Designing a minibinder against a rhodanese domain-containing protein

The target is a rhodanese domain-containing protein from Pseudoalteromonas xiamenensis.

Target sequence: MDQIKFYESKLAFEMDAWDLHEAMKAGQDVVVLDVRQTPSFNKKHIDGAVSYPHKNITAENLADFNQNTLYVTYCDGLGCNAATNGALKMAKLGLNVKETHRWIELVE

Starting binder: SVAADLRLLRETPLSKDEVVAVVKRMGRRLAAGTSPAVAREIVGIFDDFAPKVEKAYNESGNSAFEQRLAVSKLESLTLRANVIKLKAQ

Structure prediction before any mutation:
């Protein structure tokens, strides 16, 4: 894989927090998945996110997910591989998915 | 248009709606194929305008969180513009 192609792809499939927040405010068809463990979600999370631990991302569990919806995964921030693992699983199921970062770090 | 947006950001005061519109236009201008000249114009102003963005969000009754998101977006645009400059060298 060409390094330029890798980083271009990374930019295409990541969504920054401001863009995500604006998309949600505009009522776009976007679902944010908190792929951390549920206790972490209960302590604090991105407003409007759904608790969906990455271990639960399977073909069986996601069978009814809408293929036209944009799904956005996040975890505790940079270096947290759960968001990438969750996004990869969803992409393999044919779903539209991106990762987001930094929003959970900005929640007080 | 970039020069006009940069001039608008310099000439205070800005409403939150004006800030949002400018940030979205700058984001679109930094998409694939953007010239290094445009990128250089954007790079030079983030530090000068972050407080103005924060003030506009605060005066519109937005939360401190929303203000930090907007400032964070300006940081992201500046970093993106620097990458475009480096690719052109």

All structures and binding outcomes here come from a prediction model, and none was measured in a laboratory.

Step 1. Q: What does D47N/A70V do to the starting binder? A: Predicted binding is reduced, and the starting design remains the baseline. Binder Asp47, in helix 3, has no lasting target contact, while Ala70, in helix 4, grazes target Trp18. The model cannot place the mutant reliably, and neither mutation can be singled out as the cause.

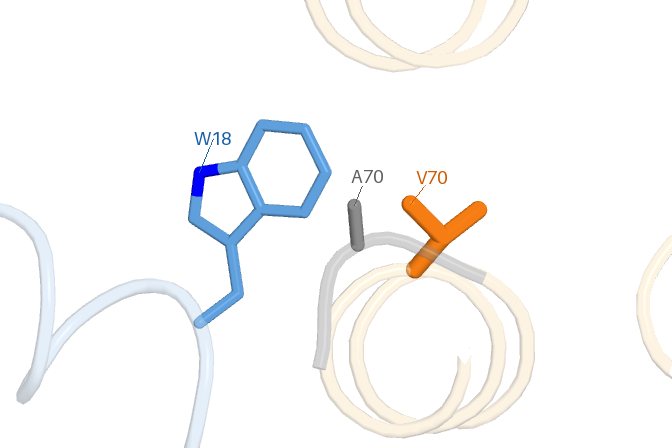
A70V near target Trp18, with the old side chain in gray, the new one in orange and the target in blue. Each close-up shows one of several predicted models, with close polar atoms joined by dashes; the text goes by what most predictions agree on, which may be fewer bonds.

Step 2. Q: How does D47N/S76T fare? A: This variant is less likely to bind, by the model, and is dropped. Binder Ser76, in helix 4, lies just within reach of target Asp16. Both mutations are chemically modest, yet the binding mode becomes uncertain, and the old contacts do not explain why.

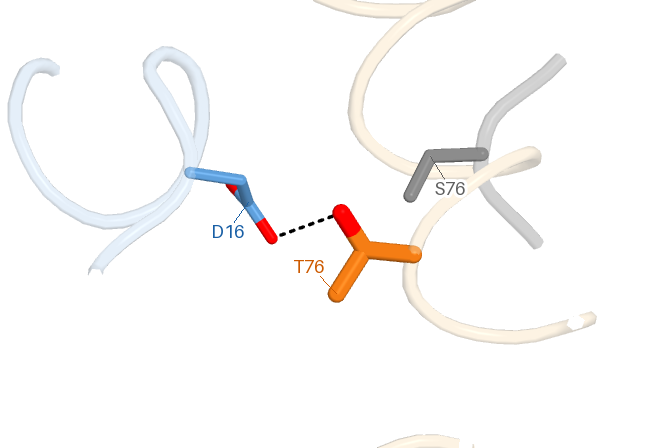
S76T near target Asp16.

Step 3. Q: What happens with V20Q/K73E? A: Predicted binding is greatly improved, and this becomes the baseline. Binder Val20, in helix 2, lies against target Trp18, whereas Gln20 makes no lasting contact. In helix 4, Glu73 still touches Trp18 but replaces lysine's salt bridges to target Asp16 and Asp19 with nearby like charges, which is normally unfavorable. The binder also shifts: Val23 and Lys24 leave Trp18, and Phe49 and Ala56 of helix 3 take over. Target Lys25 loses a like-charged neighbor, binder Lys16, and gains a salt bridge to binder Glu59. The benefit plausibly comes from this rearrangement.

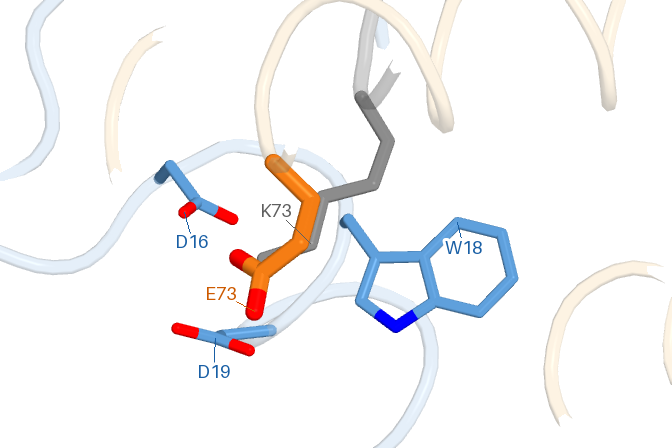
K73E beside target Asp16, Trp18 and Asp19.

Step 4. Q: What is the effect of L69F/E75K? A: The pair is predicted to impair binding severely and is discarded. In helix 4 of the baseline, Leu69 nestles against target Ala17, Trp18 and His21, and Glu75 forms a salt bridge with target Arg102. No dependable complex emerges for the mutant. Phenylalanine may be too bulky, lysine may repel the arginine, or both.

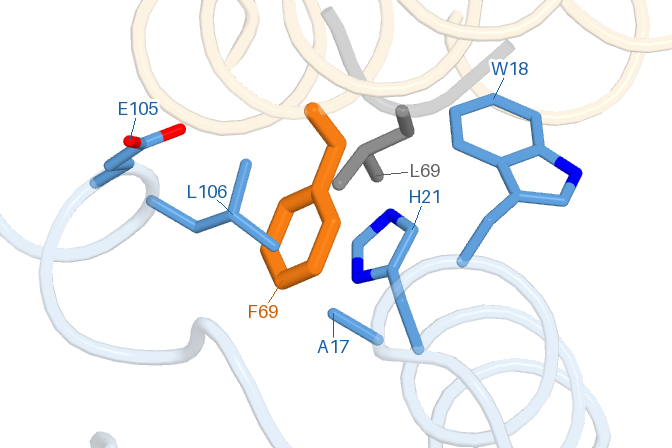
L69F among target Ala17, Trp18, His21, Glu105 and Leu106.

Step 5. Q: Where does E66F/K87E lead? A: Predicted binding falls sharply, so the baseline stands. Binder Glu66 only skims target Trp18 and His21, but Lys87, at the far end of helix 4, rests against target Ile4 and Glu8 and forms a salt bridge with the latter. The mutant's placement is unreliable. Putting an acid opposite Glu8 is a reasonable suspect, though E66F may contribute.

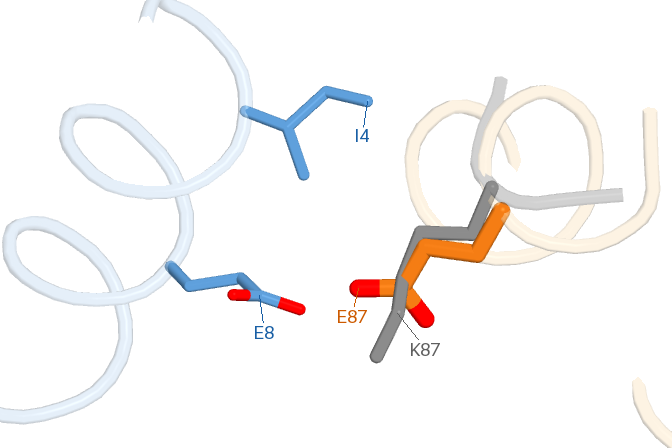
K87E near target Ile4 and Glu8, with the variant laid onto the earlier design's pose.

Step 6. Q: What does A70V do by itself? A: By the model, the mutant is much less likely to bind, and it is set aside. Binder Ala70 now sits against target Trp18, whereas the larger valine hardly reaches it. Hydrogen bonds to the target backbone also vanish, from binder Arg68 to Glu105 and Val107 and from binder Ser72 to Trp18. The branched side chain probably keeps helix 4 from seating closely.

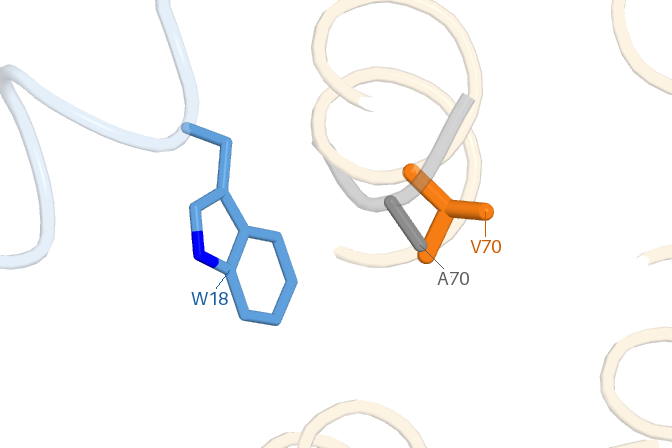
A70V beside target Trp18.

Step 7. Q: How does the model respond to E73N/R80Y? A: Predicted binding is strongly reduced, and neither mutation is kept. Asparagine removes the binder's negative charge near target Asp16 and Asp19, while tyrosine replaces Arg80, which leans on target Leu11. Easing repulsion might seem helpful, but the model finds no convincing arrangement, and the two effects cannot be separated.

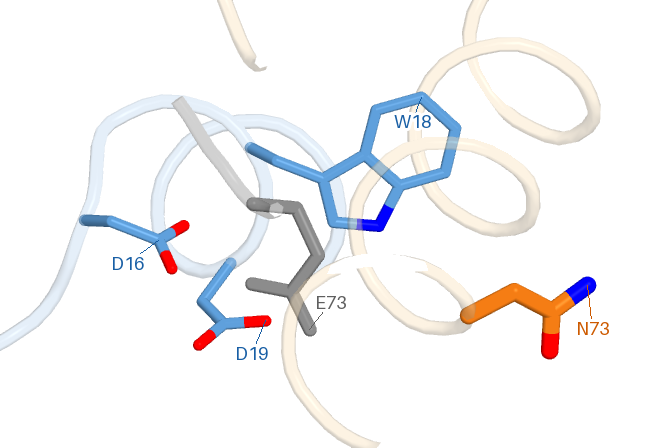
E73N near target Asp16, Trp18 and Asp19, with the variant laid onto the earlier design's pose.

Step 8. Q: What follows from F65E? A: It is predicted to impair binding heavily and is rejected. Binder Phe65, early in helix 4, lies against target His21, Leu106 and Glu108. With glutamate there, the binding mode is unresolved. The likely reason is that a broad nonpolar surface gives way to a charge that suits neither the leucine nor the neighboring acid.

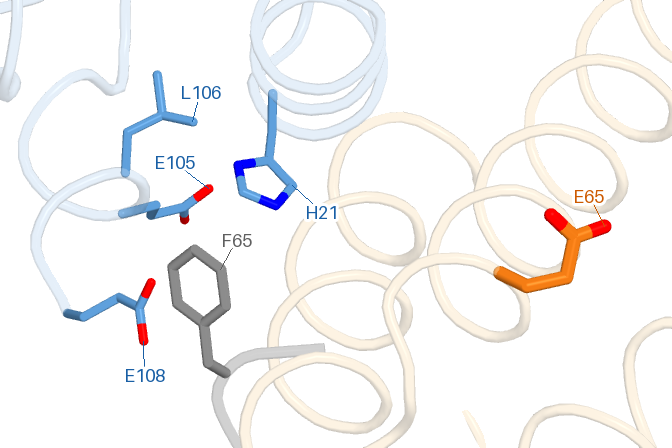
F65E near target His21, Glu105, Leu106 and Glu108, with the variant laid onto the earlier design's pose.

Step 9. Q: What if E73K restores the original lysine? A: The binder becomes far less likely to bind, by the model, so Glu73 stays. Lysine should complement target Asp16 and Asp19, yet no trustworthy complex forms. Charge pairing does not explain this. The variant is simply the starting binder with V20Q, so that mutation alone cannot account for the gain in step 3.

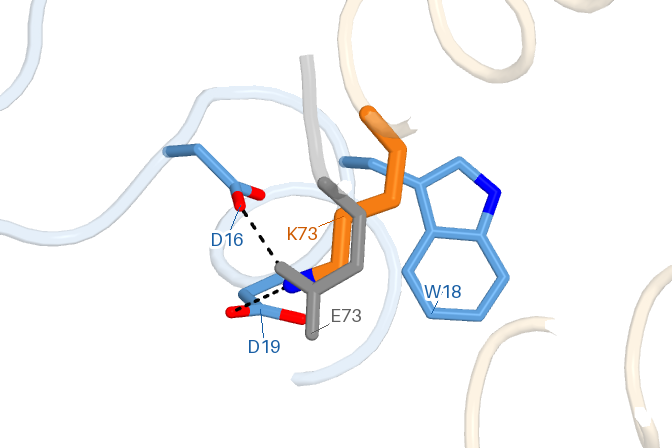
E73K beside target Asp16, Trp18 and Asp19.

Step 10. Q: How does S76T perform alone on this baseline? A: Predicted binding is improved, and Thr76 joins the baseline. Both serine and threonine at this binder position form a hydrogen bond with target Asp16. The added methyl group may hold the hydroxyl in a useful orientation, but the contacts show no clear cause.

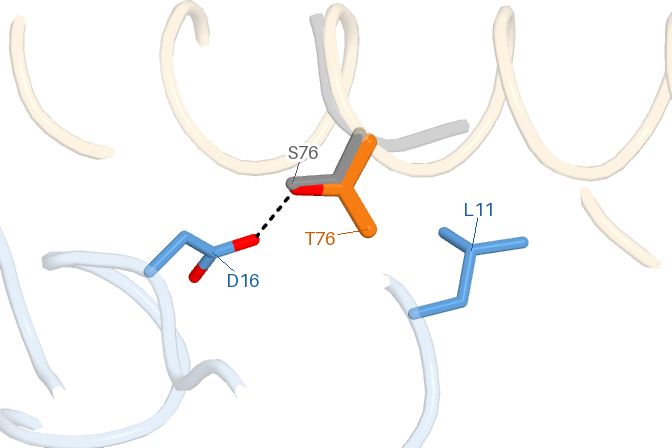
S76T near target Leu11 and Asp16.

Step 11. Q: What comes of A70V/E73K? A: Predicted binding drops steeply, and the baseline is retained. Binder Lys73 forms salt bridges with target Asp16 and Asp19, but Val70 again has little contact with target Trp18. Binder Phe49 and Ala56 leave that ring, Lys24 returns to it, and Glu59 loses target Lys25. This partial return to the starting arrangement suggests that two salt bridges cannot make up for poorer seating.

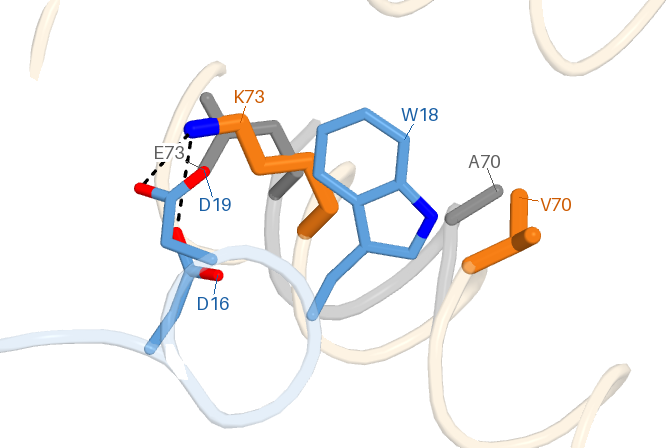
E73K and A70V beside target Asp16, Trp18 and Asp19.

Step 12. Q: What does L30D do? A: Predicted binding is essentially unchanged, and the mutation is not adopted. Neither leucine nor aspartate at this helix 2 position keeps contact with the target, which probably explains the tolerance. Binder Leu86 picks up a contact with target Ile4, to no evident benefit.

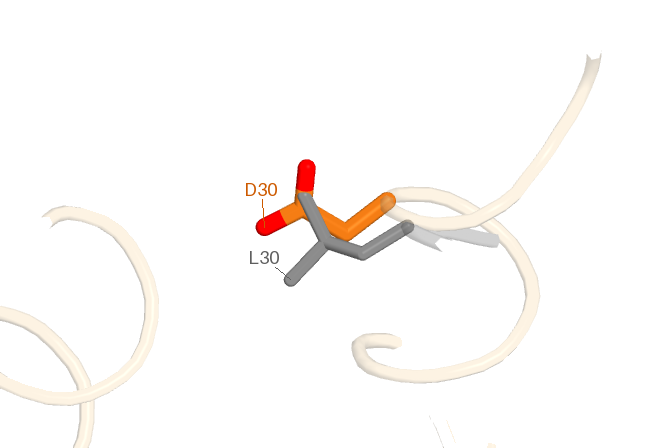
L30D, with no target residue close enough to be drawn.

Step 13. Q: What is the result of R68E/V83M? A: These mutations are predicted to impair binding greatly and are left behind. In helix 4, Arg68 lies along target Glu105 and donates a hydrogen bond to its backbone, while Val83 touches target Glu8. The mutant cannot be positioned with confidence. Glutamate cannot donate that bond and adds charge to an acidic region, although methionine may share the responsibility.

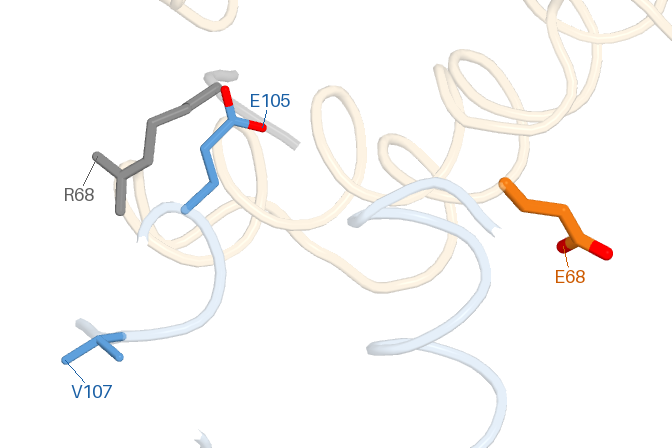
R68E near target Glu105 and Val107, with the variant laid onto the earlier design's pose.

Step 14. Q: How does D47N/E73K turn out? A: The variant is more likely to bind, by the model, and becomes the baseline. Binder Lys73 lies against target Trp18 and Asp19 and forms a salt bridge with Asp19, replacing repulsion with attraction. Binder Asn47 has no lasting target contact, though losing a negative charge may help near an acidic surface. Given steps 9 and 11, lysine's value appears to depend on the rest of the binder. This design also differs from the step 2 variant only by V20Q, so Gln20 matters in this combination.

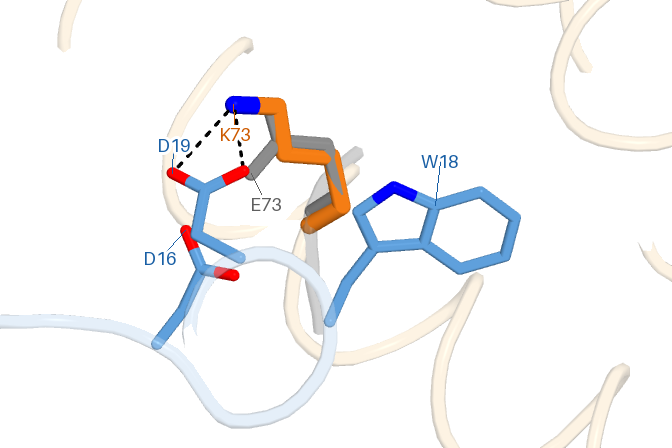
E73K beside target Asp16, Trp18 and Asp19.

Step 15. Q: What happens with F49Q/A70F? A: Predicted binding is much reduced, and the pair is dropped. Binder Phe70 touches target Trp18, as alanine does, but Gln49 largely gives up phenylalanine's contact with that ring. Binder Glu59 loses its salt bridge to target Lys25, and binder Asn62 its hydrogen bond to target Glu108. New contacts, including a salt bridge from binder Lys73 to target Asp16, do not compensate. Moving the aromatic group probably disturbs the fit around Trp18.

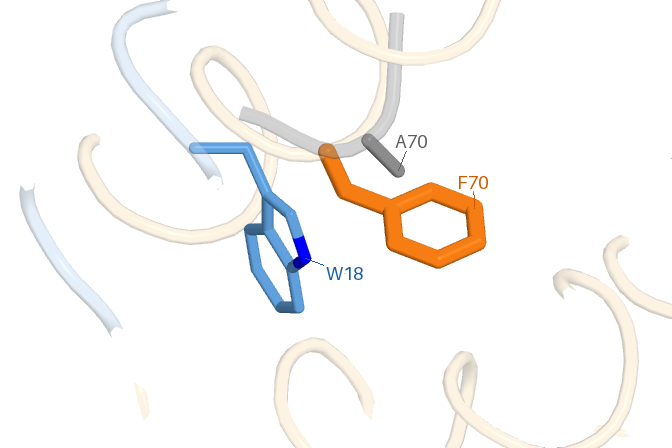
A70F beside target Trp18.

Step 16. Q: What does L69I/K73Y do? A: It is predicted to impair binding substantially, leaving the baseline in place. Binder Ile69 keeps leucine's target partners, Ala17, Trp18, His21 and Glu105. Tyr73 still touches target Trp18 and Asp19 but cannot form the salt bridge. Further along, binder Lys87 loses its close fit with target Glu8, while Leu86 reaches target Ile4. The missing charge may be responsible, as may isoleucine's different shape.

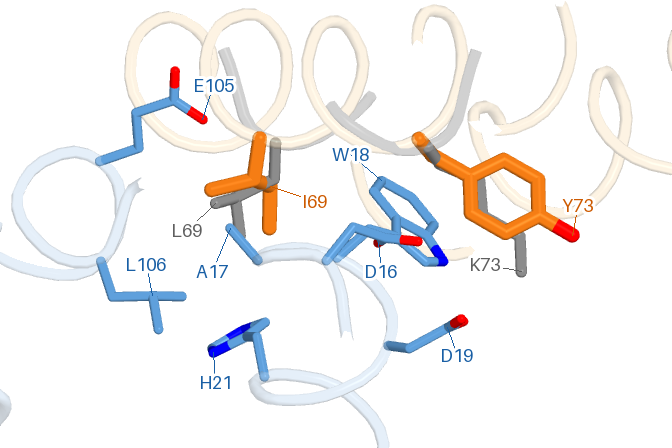
L69I and K73Y among target Asp16, Ala17, Trp18, Asp19, His21, Glu105 and Leu106.

Step 17. Q: And what of K73N? A: The model makes this mutant far less likely to bind, and Lys73 is kept. The binding mode becomes uncertain. Short, neutral asparagine presumably offers less surface to target Trp18, and it cannot form a salt bridge with target Asp19.

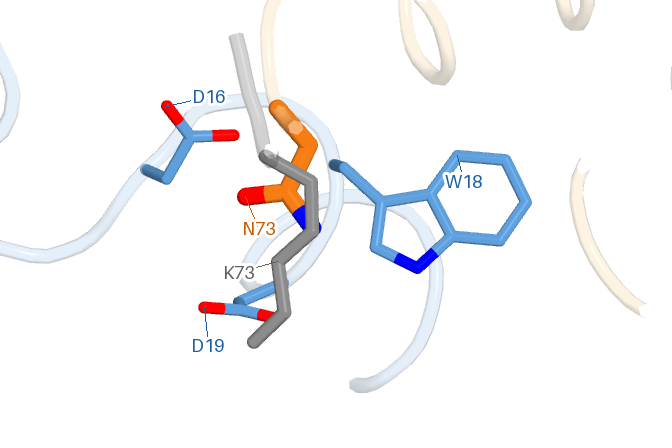
K73N beside target Asp16, Trp18 and Asp19.

The best design is the one from step 14, V20Q/D47N/S76T relative to the start. Its predicted binding is greatly improved, and its interface is modelled with confidence.

Final binder: SVAADLRLLRETPLSKDEVQAVVKRMGRRLAAGTSPAVAREIVGIFNDFAPKVEKAYNESGNSAFEQRLAVSKLETLTLRANVIKLKAQ

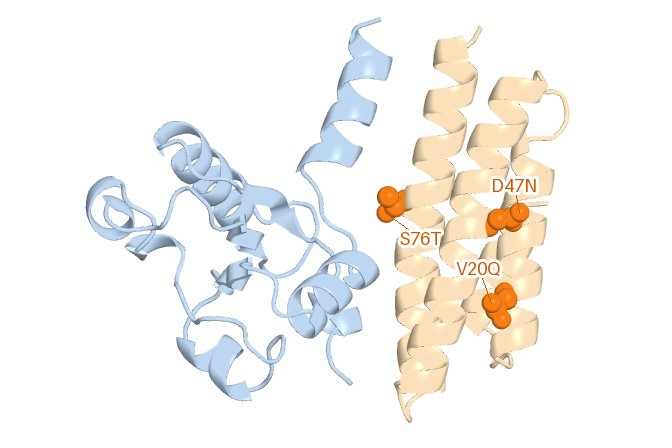
The final complex, with the target in pale blue, the binder in pale orange and the side chains that differ from the start as orange spheres.

The predictions favor a binder that surrounds target Trp18 with nonpolar surface from Phe49, Ala56, Leu69 and a small Ala70, while Phe65 covers target His21 and Leu106. Around this core, they favor hydrogen bonds from binder Arg68 and Ser72 to the target backbone, from Thr76 to target Asp16 and from Asn62 to target Glu108. Binder Glu59 and Lys87 supply opposite charges for target Lys25 and Glu8, and Leu79 and Arg80 rest against target Leu11.

At binder position 73, the model prefers lysine when Gln20, Asn47 and Thr76 accompany it, although glutamate does better in an earlier setting. It disfavors asparagine at 73, valine at 70 and glutamate at 65. Acids at 68 or 87, and replacements for Phe49 or Leu69, also look risky, though these appear only in paired mutations.